Student: What is the starting design, and how does it sit? The target is a bacterial dinitrogenase iron-molybdenum cofactor biosynthesis domain-containing protein.

Target sequence: MKIAVTSQNRRNITEHAGKCRKFWIYDIEQNRISGRTLLELPIEQSFHQSPPQQAHPLDTVQVLIAGSMGPGLQQRLAAKGIIALVTAETDPDQAVAAYLQGTLSPRGVACTHDHGHDDAHPHAHDH

Starting binder: SLMLKRILKQIAEAKENIAENNFMIQRIFDQGSKDFSYLFFLLRANREERRYIRMLKRLYKALA

Here is the predicted structure of the unmutated complex.
């Protein structure tokens, strides 16, 4: 099983998943993390830049975890059978571990805070 | 001095991220794109990387 986590800065889980080009890809074996690899996409292969029907390098993952995600991307992932999760957790390792333990709260389907492109006002960055 | 080498690598990676974001910002302007939400995402990402680089430079100086 493969779990992708948005990580544009390679350190933290990134908001606005559709704009991200860098992802930690976790390999899961026997419900444990067996490794992780950084995937860097060309700009034309971000979800924001790629057509919805075109094959995407992340089509092979089973789960995508992000800090926020728009409803269009959520629908695109659902059509491909990919579980989309939104979390307040900022550490990629901790988010994946929590998912595997069943303790990660699934906020992506109930909360769409970057809906309507509220991306220009970084309220979360100023605290 | 593995810690100091790690700090320098982290600075280099952050600068690489900024260079990539700057390339994409320039593309937005060259194409006359009105995708302001993506532009602001890139500018915010750069602000975060520059802040991180300043912190790493202070850490390097303190440990060197």
């Amino acid at each position: 099983m493969k779990i992708a986590v948005t990580s544009q800065n390679r350190r933290n889980i990134t908001e606005h998943a559709g704009k991200c080009r860098k992802f930690w890809i976790y390999d899961i074996e026997q419900n444990r993390i067996s490794g992780r690899t950084l995937l860097e996409l060309p700009i034309e292969q971000s979800f924001h830049q790629s057509p919805p029907q075109q094959a995407h390098p992340l089509d092979t993952v089973q789960v995508l975890i992000a800090g926020s995600m728009g409803p269009g991307l959520q629908q695109r992932l659902a059509a491909k059978g990919i579980i989309a999760l939104v979390t307040a957790e900022t550490d990629p390792d901790q988010a994946v571990a929590a998912y595997l333990q069943g303790t990660l709260s699934p906020r992506g389907v109930a909360c769409t805070h970057d809906h309507g492109h509220d991306d220009a006002h970084p309220h979360a960055h100023d605290h | 001095s593995l810690m100091l080498k790690r700090i320098l690598k982290q600075i280099a990676e952050a600068k690489e991220n900024i260079a990539e974001n700057n390339f994409m910002i320039q593309r937005i302007f060259d194409q006359g794109s009105k995708d302001f939400s993506y532009l602001f995402f890139l500018l915010r990402a750069n602000r975060e990387e520059r802040r991180y680089i300043r912190m790493l430079k202070r850490l390097y100086k303190a440990l060197a």

Tutor: All structures and outcomes here are computed, not measured. This two-helix minibinder lies mostly against target loops. On its first helix, Glu13 and Glu16 form salt bridges with target Arg10, and Glu20 with target Arg21 and Lys22. On its second, Tyr38 and Phe41 pack around target Lys19, while Glu49 and Tyr52 meet target Arg11. Each trial is compared with the reference, the best design so far.

Student: The first trial is E49Q. Binder Glu49 has a salt bridge with target Arg11.

Tutor: It is predicted to destabilize the complex greatly, leaving no reliable pose. Glutamine is similar in size but uncharged, so the charge probably matters.

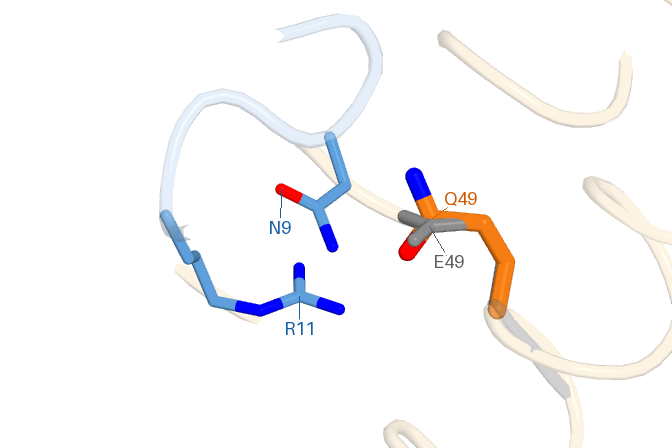
E49Q overlaid on the reference pose near target Asn9 and Arg11, with the old side chain gray, the new one orange and target residues blue. The close-ups each come from a single predicted structure, whose polar contacts are dashed; the text follows the consensus of the predictions, so the two can differ.

Student: What about D35H+Y52D? Binder Asp35 hydrogen-bonds to target His48, and Tyr52 rests against target Arg11.

Tutor: The pair comes out behind in the prediction. His35 finds no lasting partner, while Asp52 forms a salt bridge with target Arg11. That bridge apparently cannot make up for the lost contacts.

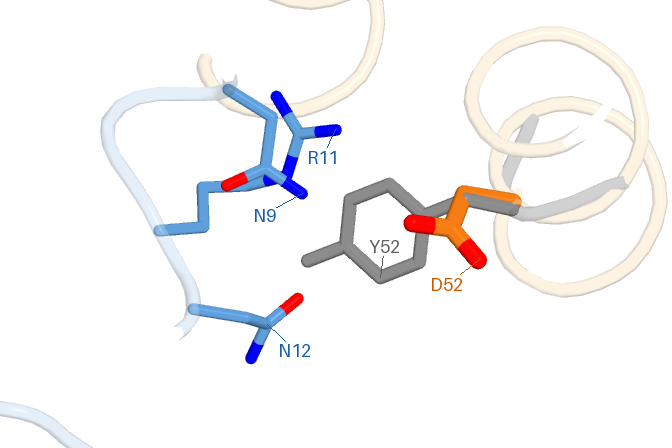
Y52D near target Asn9, Arg11 and Asn12.

Student: Next is Y38W+F41Y. Binder Tyr38 packs against target Lys19 and His48, and Phe41 against target Gln8, Thr14, His16 and Lys19.

Tutor: This is predicted to be beneficial and becomes the reference. The pose shifts, putting Trp38 against target His16 and Lys19, and Tyr41 against target Thr14, Glu15 and His16. Binder Asp35 now pairs with target Lys19, and binder Asn17 trades target Lys22 for Asn9. The larger aromatics may fit this surface better, though neither can be credited alone.

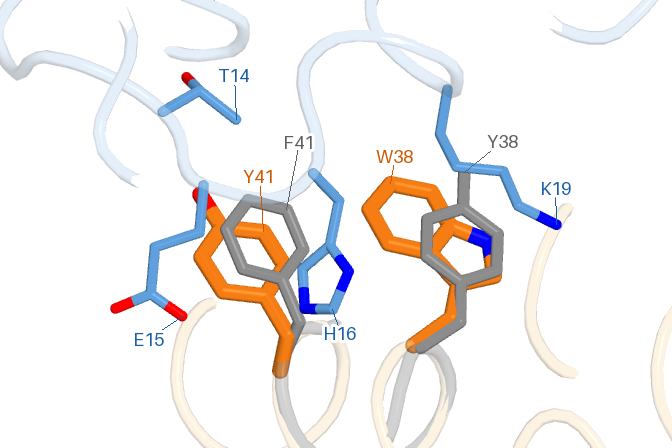
Y38W+F41Y beside target Thr14, Glu15, His16 and Lys19.

Student: And D35W+W38N? Both binder residues touch target Lys19, and Trp38 also covers target His16.

Tutor: It comes out far behind in the prediction. Both new residues contact target Ile43 and Gln49 in a shifted pose, and binder Glu20 loses target Arg21. Giving up both charge pairing and packing at target Lys19 is a plausible cause.

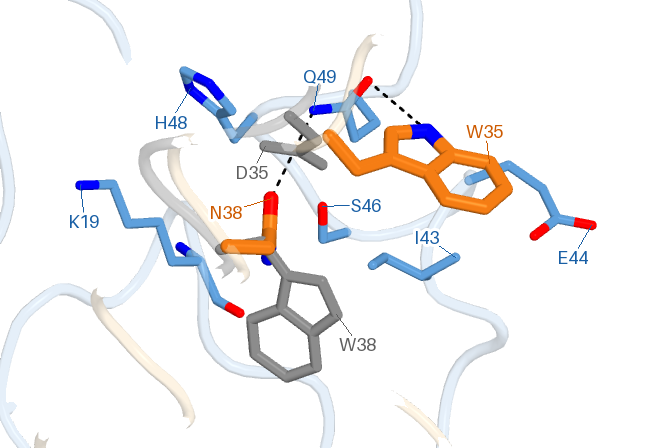
D35W+W38N with target Lys19, Ile43, His48 and Gln49.

Student: How does M24N+R44K+E49H fare? Binder Met24 now has no lasting contact, Arg44 pairs with target Glu15, and Glu49 bonds to target Asn9 and Arg11.

Tutor: The prediction is strongly deleterious, with no trustworthy pose. Losing Glu49 could suffice, so this says little about the other changes.

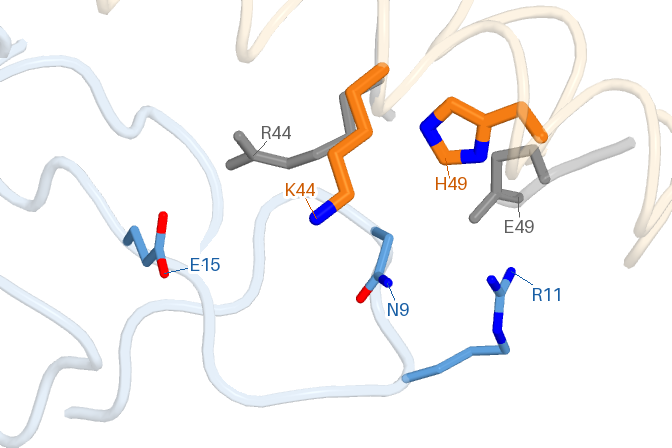
R44K and E49H near target Asn9, Arg11 and Glu15.

Student: Then E13Y+N17D+R27D? Binder Glu13 grazes target Arg10, Asn17 lies against target Asn9, and Arg27 against target Ile43.

Tutor: Together they are predicted to destabilize the complex. Tyr13 packs against target Arg10, Asp17 bridges target Arg10 and Lys22, and Asp27 loses contact. The cost may lie in removing the acid at 13 or the packing at 27, but the changes are not separated.

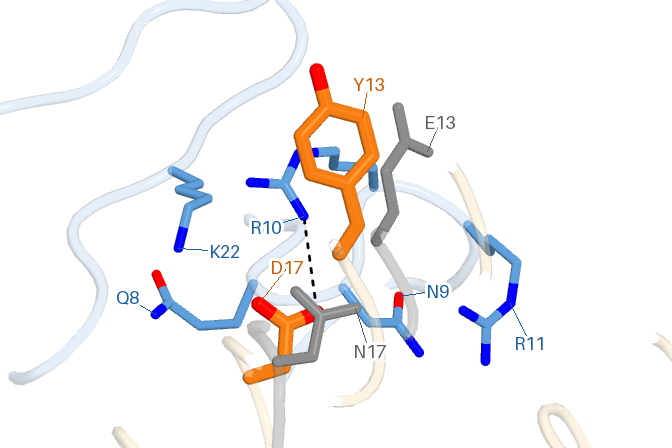
E13Y and N17D near target Asn9, Arg10 and Lys22.

Student: What of S37D? Binder Ser37 only brushes target His16.

Tutor: It is predicted to be neutral, so the reference stays. Aspartate brushes the same histidine, suggesting a peripheral position.

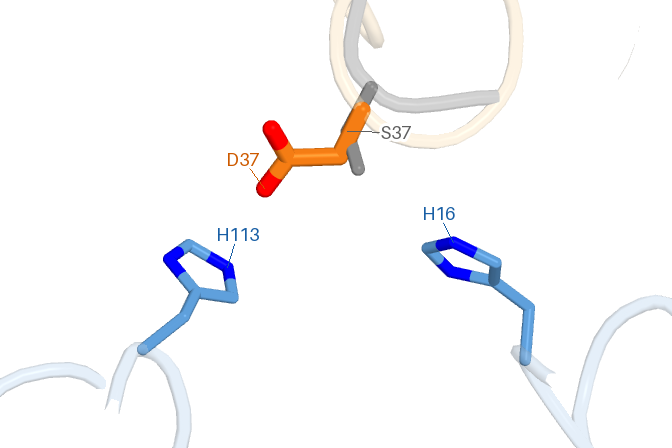
S37D near target His16 and His113.

Student: And R27T+S37D, which also replaces the binder arginine lying against target Ile43?

Tutor: The prediction is again about level. Thr27 has no lasting contact, Asp37 still grazes target His16, and binder Glu20 loses its bridge to target Arg21. The packing at 27 seems dispensable.

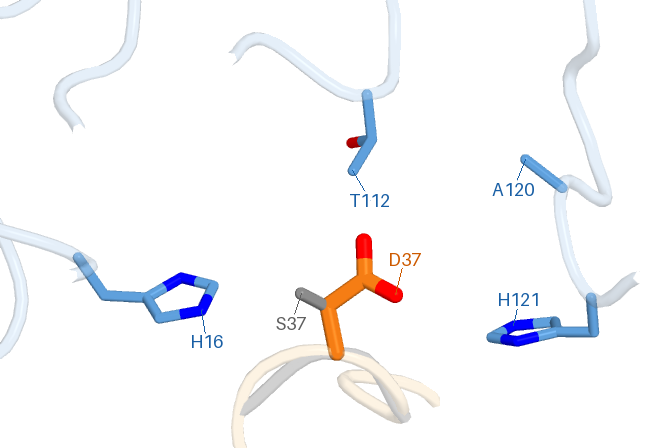
S37D with target His16, Thr112, Ala120 and His121.

Student: What does E49W do to the binder glutamate that holds target Asn9 and Arg11?

Tutor: It is predicted to destabilize the complex severely, and no dependable pose emerges. Tryptophan can stack on arginine, but apparently cannot replace a carboxylate here.

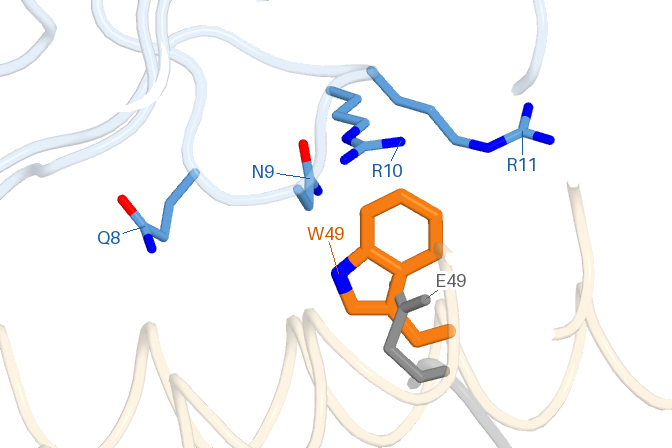
E49W near target Gln8, Asn9, Arg10 and Arg11.

Student: Next, E20N+R44N+Y52E. Binder Glu20 bonds to target Gln8, Arg21 and Lys22, Arg44 pairs with target Glu15, and Tyr52 leans on target Arg11.

Tutor: This falls far behind in the prediction. Asn20 just grazes target Lys22, and the other two lose steady contact. Stripping several salt bridges and a ring at once probably explains it.

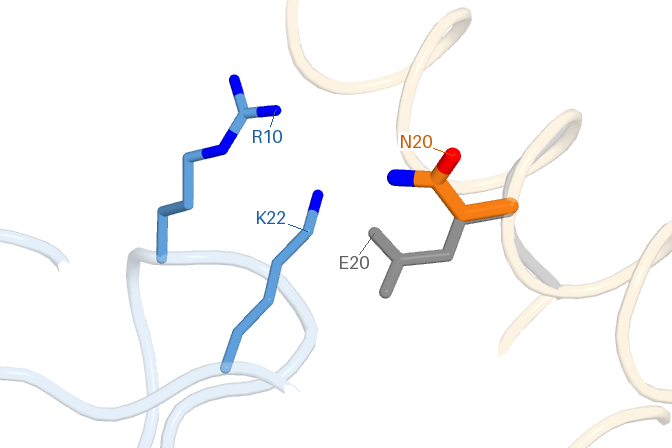
E20N near target Arg10 and Lys22.

Student: How about M24K+Y41D+E49N? Binder Met24 lacks a steady partner, Tyr41 covers target Thr14, Glu15 and His16, and Glu49 holds target Asn9 and Arg11.

Tutor: It is predicted to be highly deleterious, without a credible pose. Aspartate near target Glu15 might be repelled, but removing Glu49 confounds that reading.

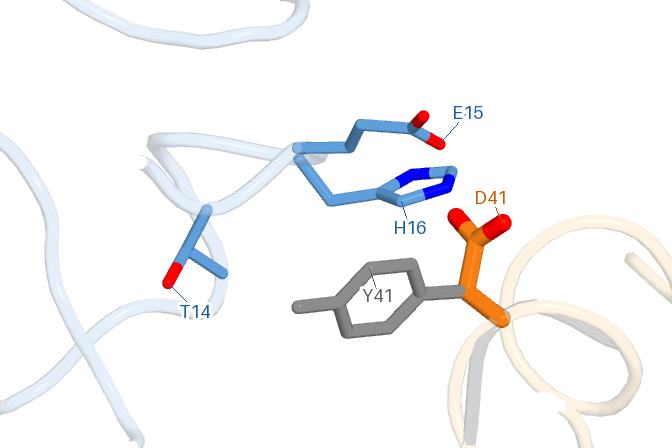
Y41D overlaid on the reference pose by target Thr14, Glu15 and His16.

Student: And E16Q+E20Y+E49Q? Binder Glu16 skims target Arg10, Glu20 engages target Gln8, Arg21 and Lys22, and Glu49 target Asn9 and Arg11.

Tutor: The prediction puts it far behind, with its placement uncertain. Three acids facing a basic surface disappear, though E49Q was very costly even alone.

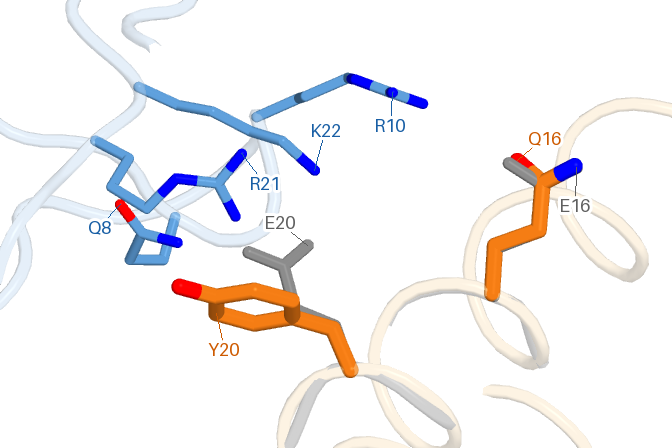
E16Q and E20Y overlaid on the reference pose by target Gln8, Arg10, Arg21 and Lys22.

Student: What about R27W+W38N+E49V? Binder Arg27 touches target Ile43, Trp38 target His16 and Lys19, and Glu49 target Asn9 and Arg11.

Tutor: A large destabilization is predicted, and the pose is unresolved. Valine cannot form a salt bridge, and the lost tryptophan may add to the damage.

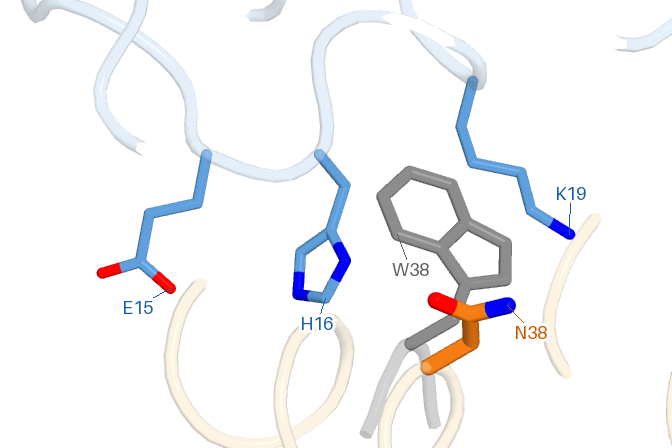
W38N overlaid on the reference pose by target Glu15, His16 and Lys19.

Student: Now N17D+M24R+S37D. Binder Asn17 rests on target Asn9, Met24 has no steady partner, and Ser37 brushes target His16.

Tutor: This is predicted to stabilize the complex and becomes the reference. Asp17 bridges target Arg10 and Lys22. Arg24 hydrogen-bonds to the backbone of target Lys19, despite the like charge of nearby target Arg21. Asp37 grazes target His16 and Ala124, and binder Tyr41 loses target Thr14. S37D alone was neutral, so the new bonds are the likelier cause, although N17D also appeared in a combination that fell behind.

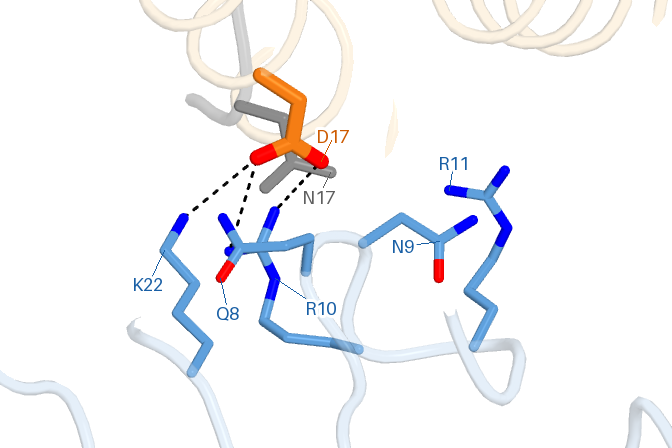
N17D near target Asn9, Arg10 and Lys22.

Student: What happens with E48V? Binder Glu48 has no lasting target contact.

Tutor: It comes out ahead in the prediction and is carried forward. Val48 lightly touches target Arg11, and binder Tyr41 regains target Thr14. Such small contact differences do not clearly explain the gain.

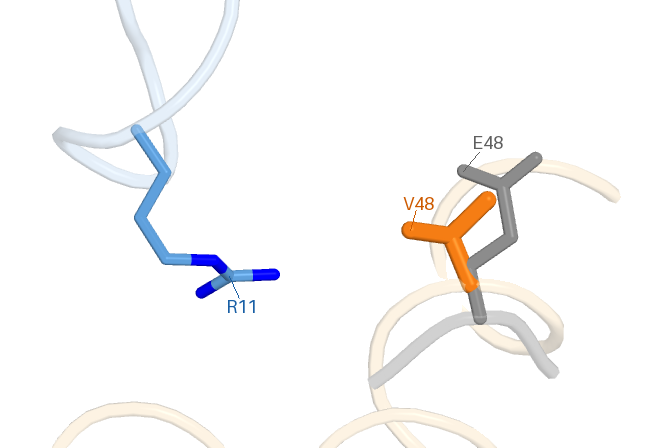
E48V near target Arg11.

Student: And K57M? Binder Lys57 also lacks a steady partner.

Tutor: The predicted effect is neutral, and the reference stands. Methionine finds no partner either, as expected away from the interface.

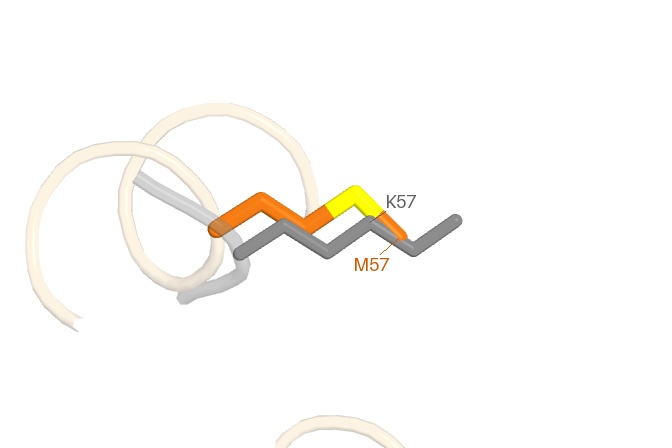
K57M, with no target residue close enough to draw.

Student: Then R24E+W38Y? Binder Arg24 bonds to the backbone of target Lys19, and Trp38 packs against target His16 and Lys19.

Tutor: The pair is predicted to be deleterious. Tyr38 keeps both partners, but Glu24 has none. The pose shifts, and binder Glu13 and Tyr41 lose packing on target Arg10 and Thr14, respectively. The missing backbone bond or the smaller ring could be responsible.

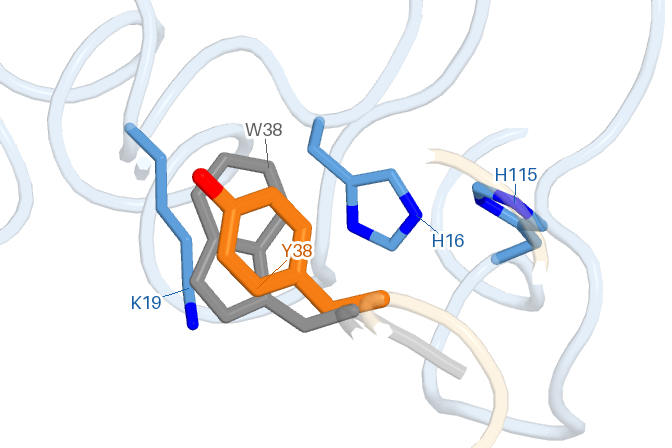
W38Y near target His16, Lys19 and His115.

Student: Which design is best overall?

Tutor: The one carrying N17D+M24R+S37D+Y38W+F41Y+E48V. It comes out far ahead of the start in the prediction, with a confidently modelled interface.

Final binder: SLMLKRILKQIAEAKEDIAENNFRIQRIFDQGSKDFDWLFYLLRANRVERRYIRMLKRLYKALA

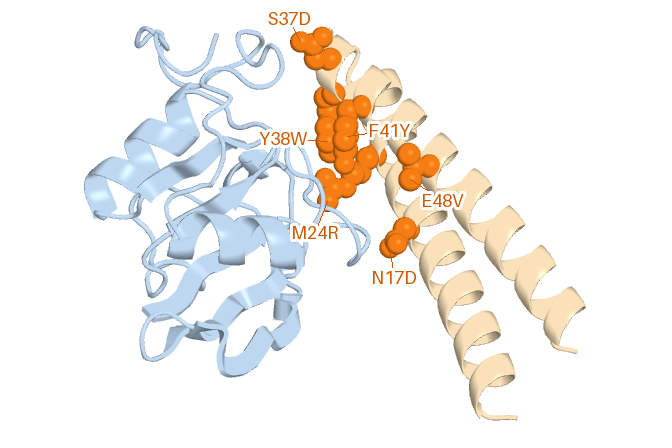
The final complex, with the target pale blue, the binder pale orange and side chains that differ from the start as orange spheres.

Student: So what does this target want from a binder?

Tutor: The predictions favor acids facing its basic residues. The clearest case is binder Glu49, against target Asn9 and Arg11. Binder Glu13, Asp17 and Glu20 meet target Arg10, Lys22 and Arg21, and binder Asp35 meets target Lys19.

They also favor aromatics: binder Trp38 and Tyr41 over target Thr14 to His16 and Lys19, and binder Tyr52 against target Arg11. Binder Arg44 pairs with target Glu15, and binder Arg24 reaches the target backbone. Apart from Glu49, these preferences rest on combined changes.

On the binder, valine is favored over glutamate at 48, while 27, 37 and 57 appear tolerant of some substitutions. The predictions argue against replacing Glu49, stripping several salt bridges together, or swapping the interface rings for small polar side chains.